Biochemist: I'll put the two sequences down first. The target is acyl carrier protein, or possibly one domain of it: MDIFEKVKQIIVDQLGVDEEEVTMETSFEDLNADSLDIVELIMALEEEFELEIPDEDAEKITTVADAVEYIKNRV
The starting antibody Fv, heavy chain then light chain: VH: EVQLVESGGGLVQPGGSLRLSCAASGFTARYYLDTWVRQAPGKGLEWVSYILNLYGLKYYADSVKGRFTISRDNSKNTLYLQMNSLRAEDTAVYYCARLEFLSRRNRKEVWGQGTLVTVSS VL: DIQMTQSPSSLSASVGDRVTITCQASQDNIKRINWYQQKPGKAPKLLIYDISNLQTGVPSRFSGSGSGTDFTFTISSLQPEDIATYYCQQISNNIMTFGQGTKVEIK
Where on the target does this antibody sit?

Structural biologist: In the model, it covers a helix running from Ser35 to Glu47, plus nearby loop and helix residues from Asn32 to Asp34 and Glu52 to Glu59. The site mixes a greasy strip (Leu36, Val39, Ile42, Met43) with many acids, among them Asp34, Asp37, Glu40, Glu46 and Asp55. Ser35 belongs to the Asp-Ser-Leu motif, where carrier proteins bear their prosthetic group. Antibody residues are numbered straight along each chain. Everything here is computed: each verdict comes from a structure prediction model's interface score, not from a binding experiment.

Biochemist: Take a variant with two CDR-H2 mutations, heavy Leu54Arg and heavy Leu57Pro. Up, down, or flat: predicted binding?

Structural biologist: Flat, by the prediction, so the template keeps both leucines. Leu54 packs against target Val39 and Ala58. Arg54 gives that up for a salt bridge with Asp55 and a hydrogen bond to the backbone of Ile53, while Pro57 packs on Ser35. My inference is that the new charge pairing roughly pays for the lost greasy contact.

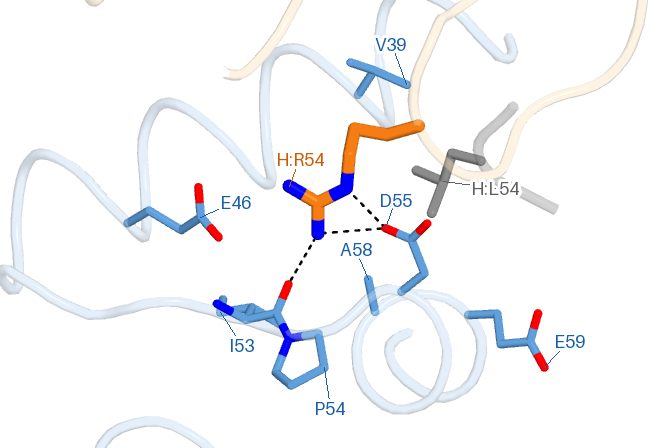
Heavy Leu54Arg near target Val39, Asp55 and Ala58, with the old side chain in gray, the new one in orange and the target in blue. Each close-up shows one of several predicted models, with close polar atoms joined by dashes; a bond that most other predictions lack is treated as absent in the text.

Biochemist: Now CDR-H1. Assume heavy Arg30Pro and heavy Tyr31Asn are introduced together. Is binding predicted to drop?

Structural biologist: No, it's predicted to stay level, and the template is unchanged. Arg30 has a salt bridge with target Glu46 and a hydrogen bond to the backbone of Ile53; Pro30 has no lasting contact. Asn31 still touches Val39 and Met43 but loses Tyr31's contact with Ile42 and its bond to the Ile53 backbone. Those losses would suggest a weaker complex, so the contacts don't explain the level result.

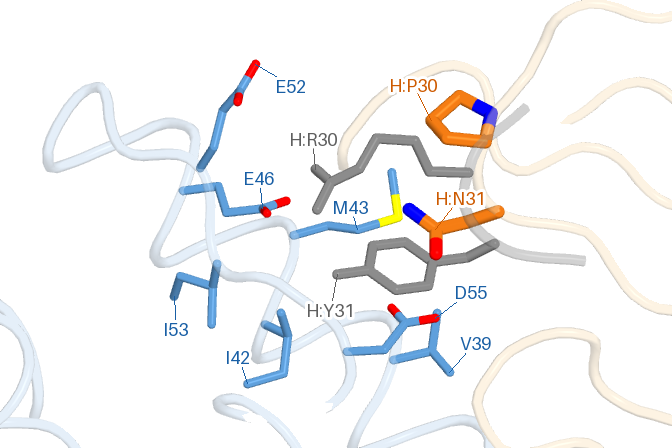
Heavy Arg30Pro and Tyr31Asn near target Val39, Met43, Glu46 and Ile53.

Biochemist: Back to CDR-H2, with heavy Leu52Gln alone. Harmful or helpful?

Structural biologist: Neither; it's modelled as roughly neutral, and Leu52 stays in the template. Both side chains pack on target Ser35 and Val39. Glutamine is polar but similar in length, which may be why the contact survives.

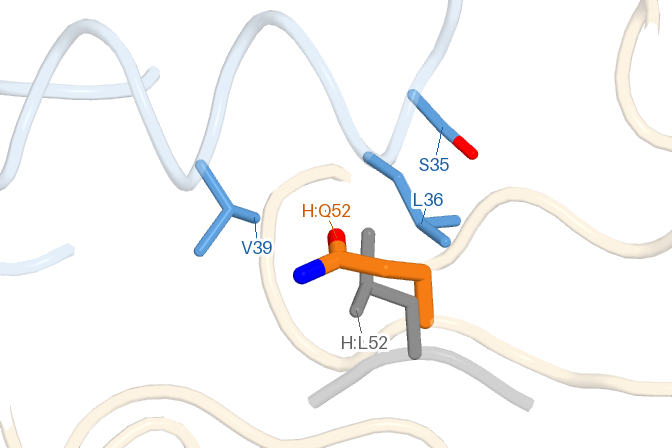
Heavy Leu52Gln near target Ser35, Leu36 and Val39.

Biochemist: Next, two CDR-H3 mutations, heavy Phe101Asn and heavy Ser103Asn. How do they alter the interaction with the target?

Structural biologist: The interaction is predicted to be diminished, so neither is kept. Phe101 packs on target Leu36, Val39 and Met43, whereas Asn101 has no steady contact. Asn103 does gain hydrogen bonds to Gln14 and to the backbone of Glu40, but the salt bridge from heavy Arg107 to Glu40 disappears. A small polar side chain is a poor match for a greasy patch, which is a likely reason, though the pair was not separated.

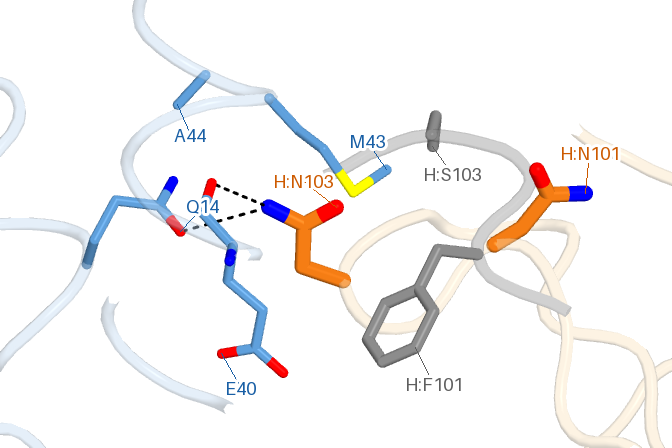
Heavy Phe101Asn and Ser103Asn near target Gln14, Glu40 and Met43, with the old antibody laid onto the new pose.

Biochemist: Two more in CDR-H2: heavy Leu52Tyr with heavy Tyr55Asn. Up, down, or flat?

Structural biologist: Down, according to the model, and the template stands. Tyr52 keeps target Val39 but loses Ser35. Tyr55 packs on Ile38 and Glu59, and also hydrogen-bonds to the backbone of Ala58; Asn55 only grazes Glu59. Lost packing probably contributes, but I can't say which mutation does the damage.

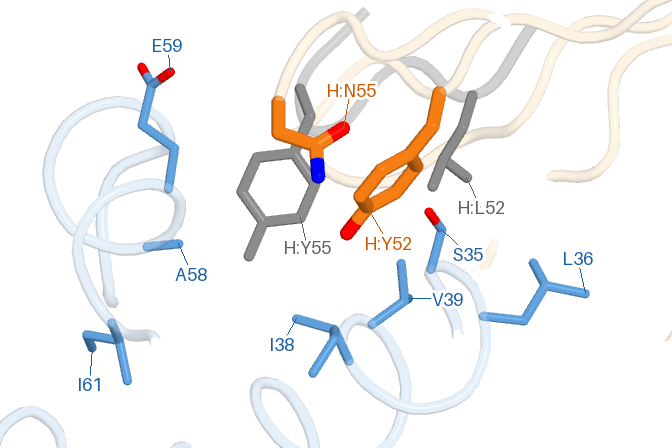
Heavy Leu52Tyr and Tyr55Asn near target Ser35, Val39, Ala58 and Glu59.

Biochemist: Over to the light chain. Suppose Arg32Asn in CDR-L1 and Asn94Thr in CDR-L3 are made together. Is binding predicted to drop?

Structural biologist: Yes, it's predicted to drop, and both original residues remain. Light Arg32 forms salt bridges with target Asp34, Asp37 and Glu40 and packs on Leu36; Asn32 carries no charge and makes only marginal contact. Light Asn94 hydrogen-bonds to Ser35, side chain and backbone, and Thr94 holds neither bond. Losing a positive charge among three acids is a plausible cause, but Asn94's share is unresolved.

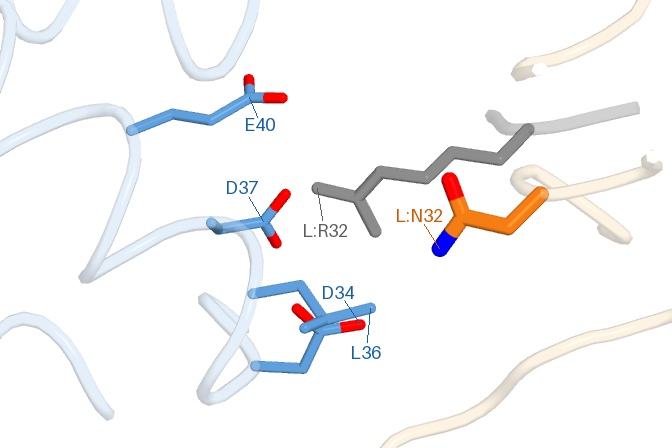
Light Arg32Asn near target Asp34, Leu36, Asp37 and Glu40.

Biochemist: Heavy Leu54Arg again, this time with light Ser92Asn in CDR-L3. Harmful or helpful?

Structural biologist: Neither, on the computed ranking, so the template doesn't change. Arg54 now pairs with both target Glu46 and Asp55 and again bonds to the Ile53 backbone, in place of Leu54's packing on Val39 and Ala58. Light residue 92 stays at the edge of Asp34 either way. As in the earlier Arg54 variant, charge seems to substitute for grease without improving on it.

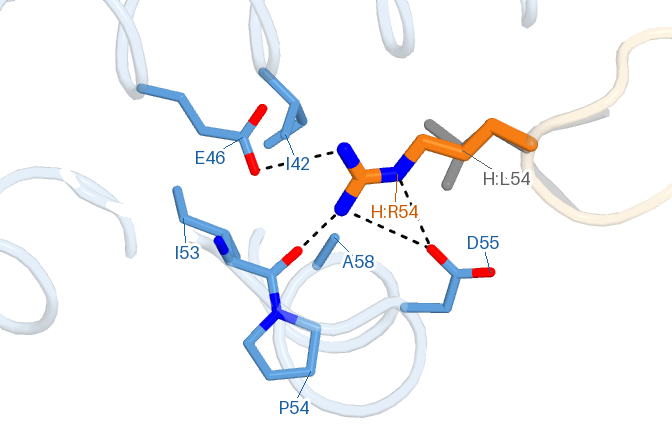
Heavy Leu54Arg near target Glu46, Ile53 and Asp55, with the old antibody laid onto the new pose.

Biochemist: What about heavy Arg104Lys in CDR-H3 plus light Lys31Pro in CDR-L1? How is the interaction altered?

Structural biologist: It's expected to be unaltered, and neither mutation is adopted. Lys104 reproduces Arg104's contacts: packing on target Ala44 and Glu47, and a backbone hydrogen bond to Glu47. Light Pro31 loses Lys31's salt bridge with Asp37. That bridge may therefore contribute little here.

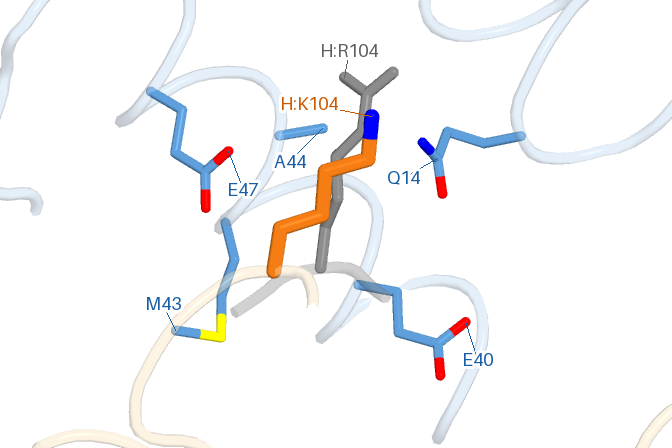
Heavy Arg104Lys near target Ala44 and Glu47.

Biochemist: Heavy Tyr55Leu in CDR-H2, on its own. Up, down, or flat?

Structural biologist: Up, the model predicts, so Leu55 joins the template. The contacts at the position itself don't explain it: Leu55 still packs on target Glu59 but loses Ile38, the bond to the Ala58 backbone and a backbone hydrogen bond to Glu59. Elsewhere, heavy Tyr31 gains a hydrogen bond to Glu46 and heavy Tyr59 packs on Ser35. Whether those shifts cause the gain is uncertain.

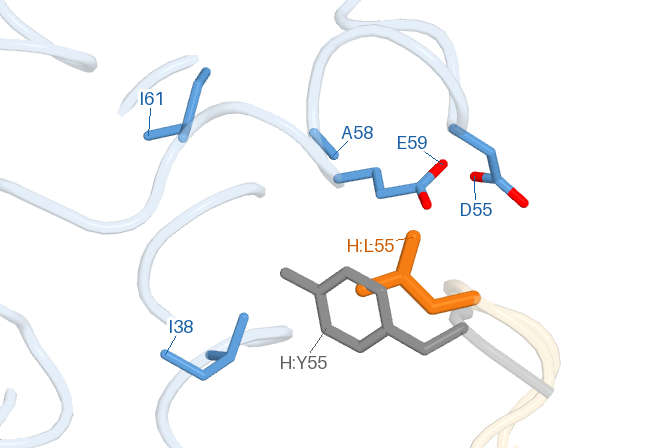
Heavy Tyr55Leu near target Ile38, Ala58 and Glu59.

Biochemist: On that new template, assume heavy Tyr31Trp in CDR-H1. Is binding predicted to drop?

Structural biologist: No, it's predicted to stay level, and Tyr31 is retained. Trp31 keeps the packing on target Val39, Met43 and Glu46 and the hydrogen bond to Glu46, and it adds Ile42. Light Asn94 loses its bond to the Ser35 side chain, while heavy Tyr59 gains one. One large aromatic ring appears to stand in for another.

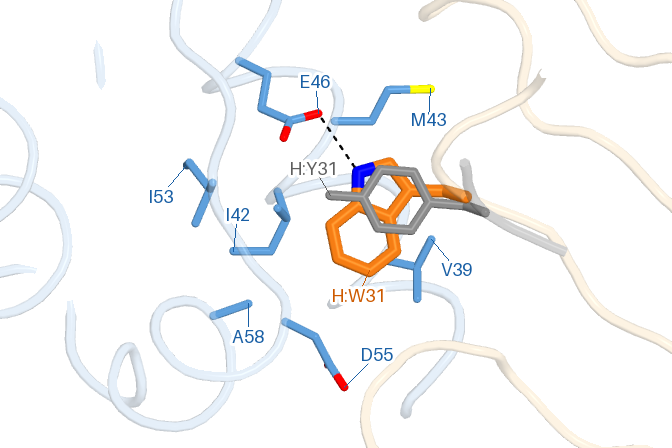
Heavy Tyr31Trp near target Val39, Ile42, Met43 and Glu46.

Biochemist: Same position, another chemistry: heavy Tyr31Arg, with heavy Arg107His in CDR-H3. Harmful or helpful?

Structural biologist: Roughly neutral in the prediction, so the template carries on with Tyr31 and Arg107. Arg31 pairs with target Glu46 and Asp55 but packs only on Val39. His107 replaces a salt bridge to Glu40 with a hydrogen bond. Gained charge pairing in one place may be offset by losses in the other.

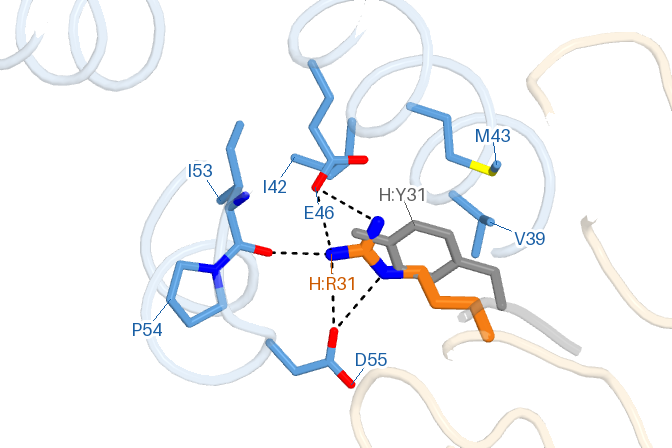
Heavy Tyr31Arg near target Val39, Met43, Glu46 and Asp55.

Biochemist: Light Asp50Lys in CDR-L2 reverses a charge. How does it alter the interaction?

Structural biologist: By the computed ranking, it leaves the interaction unaltered, and Asp50 stays. Asp50 sits near target Glu40, like charge facing like; Lys50 makes a salt bridge there instead. On charge alone I'd expect a benefit, so the contacts don't account for the result.

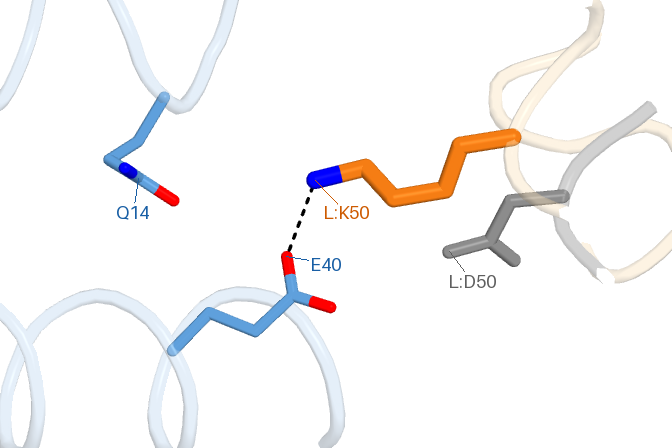
Light Asp50Lys near target Gln14 and Glu40.

Biochemist: Now heavy Asn53Ser in CDR-H2 with light Ile91Asn in CDR-L3. Up, down, or flat?

Structural biologist: Up, as modelled, and both mutations enter the template alongside Leu55. Heavy residue 53 stays at the fringe of target Asp55 in either form. Light Ile91 packs on Leu36, while Asn91 makes only slight contact with Asp34 and Leu36. Around them, heavy Tyr50 now packs on Leu36 and the backbone of light Asn93 hydrogen-bonds to Asp34, though light Arg32 loses its salt bridge with Glu40. These rearrangements may help, but the credit can't be divided.

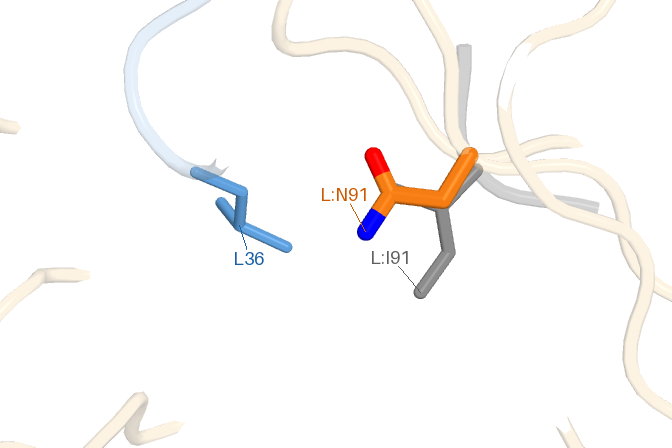
Light Ile91Asn near target Leu36.

Biochemist: From there, assume heavy Arg104Gly and heavy Arg107Lys, both in CDR-H3. Is binding predicted to drop?

Structural biologist: No, it's predicted to rise, and the template takes up both. Arg104's packing on target Ala44 and Glu47 goes, but Gly104 makes a backbone hydrogen bond to Glu47. Lys107 preserves the salt bridge with Glu40, as its positive charge allows. Heavy Arg105 also gains a salt bridge with Glu40 and a hydrogen bond to Gln14. That extra pairing could underlie the gain, though neither mutation was tested alone.

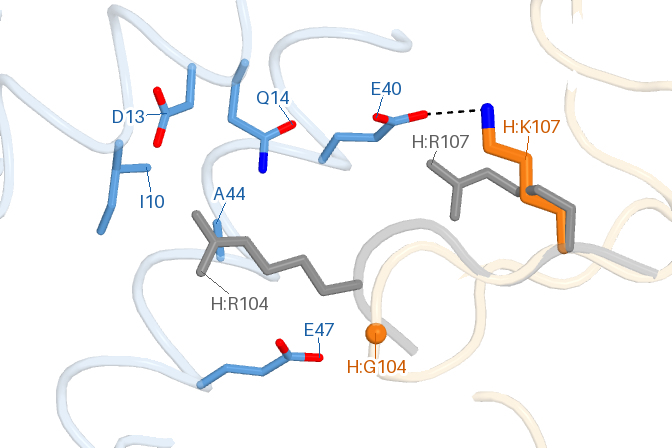
Heavy Arg104Gly and Arg107Lys near target Gln14, Glu40, Ala44 and Glu47.

Biochemist: And heavy Arg30Lys in CDR-H1 with heavy Arg105Gly in CDR-H3: harmful or helpful?

Structural biologist: Neither; the prediction is about level, and the template keeps both arginines. Lys30 holds the salt bridge with target Glu46 and the bond to the Ile53 backbone but loses Glu52. Gly105 has no side chain to reach Gln14 or Glu40, and its contacts vanish. So Arg105's new contacts may matter less than they looked, unless Lys30 compensates.

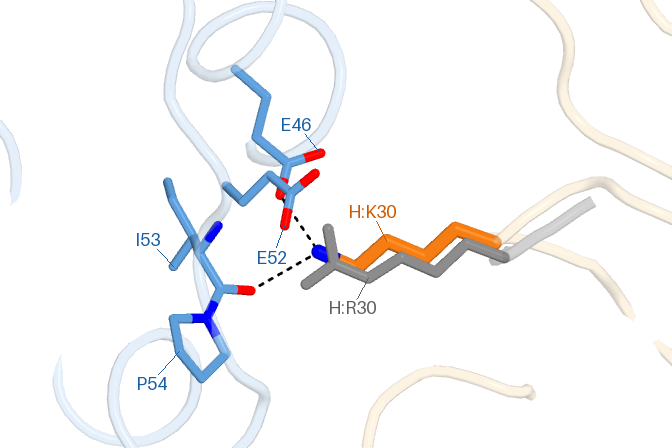
Heavy Arg30Lys near target Glu46, Glu52 and Ile53.

Biochemist: Which design stands at the end?

Structural biologist: The template with heavy Asn53Ser, Tyr55Leu, Arg104Gly and Arg107Lys, plus light Ile91Asn. It is predicted to be far better than the start, and the model is confident about its interface. Whether it really binds is unknown. The final sequences: VH: EVQLVESGGGLVQPGGSLRLSCAASGFTARYYLDTWVRQAPGKGLEWVSYILSLLGLKYYADSVKGRFTISRDNSKNTLYLQMNSLRAEDTAVYYCARLEFLSGRNKKEVWGQGTLVTVSS VL: DIQMTQSPSSLSASVGDRVTITCQASQDNIKRINWYQQKPGKAPKLLIYDISNLQTGVPSRFSGSGSGTDFTFTISSLQPEDIATYYCQQNSNNIMTFGQGTKVEIK

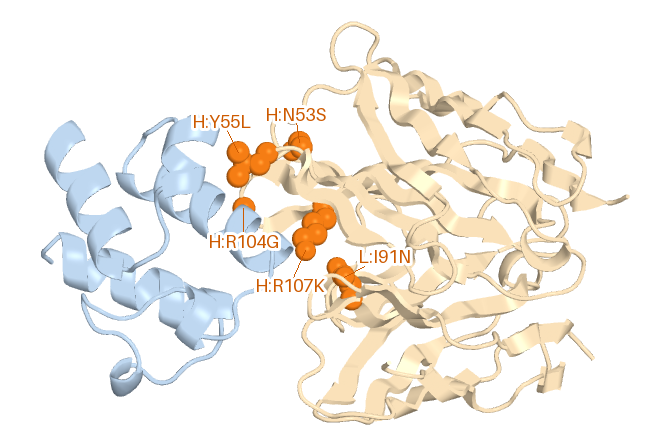
The whole final complex, with the target in pale blue, the antibody in pale orange and the side chains that differ from the start as orange spheres.

Biochemist: So what does this target want from a binder?

Structural biologist: The predictions favor a greasy centre with positive charge around it. Heavy Phe101 fills the patch formed by target Leu36, Val39 and Met43, and a small polar replacement there is best avoided, though that evidence comes from a pair. Light Arg32 suits the acids Asp34 and Asp37, and light Asn94 suits Ser35; losing both together is predicted to hurt. At heavy 55, leucine is favored over tyrosine, the clearest single-mutation lesson. Asparagine there fared poorly, but alongside Leu52Tyr.

At heavy 107, lysine or arginine can pair with Glu40. Lysine arrived with Gly104, so their benefit is shared, as is that of heavy Ser53 and light Asn91. Other positions look forgiving: heavy 52 accepts leucine or glutamine, heavy 54 leucine or arginine, and heavy 31 aromatic, polar or charged side chains, some of these tested only in pairs. Finally, don't count on every added salt bridge: the one from light Lys50 to Glu40 brought no predicted gain.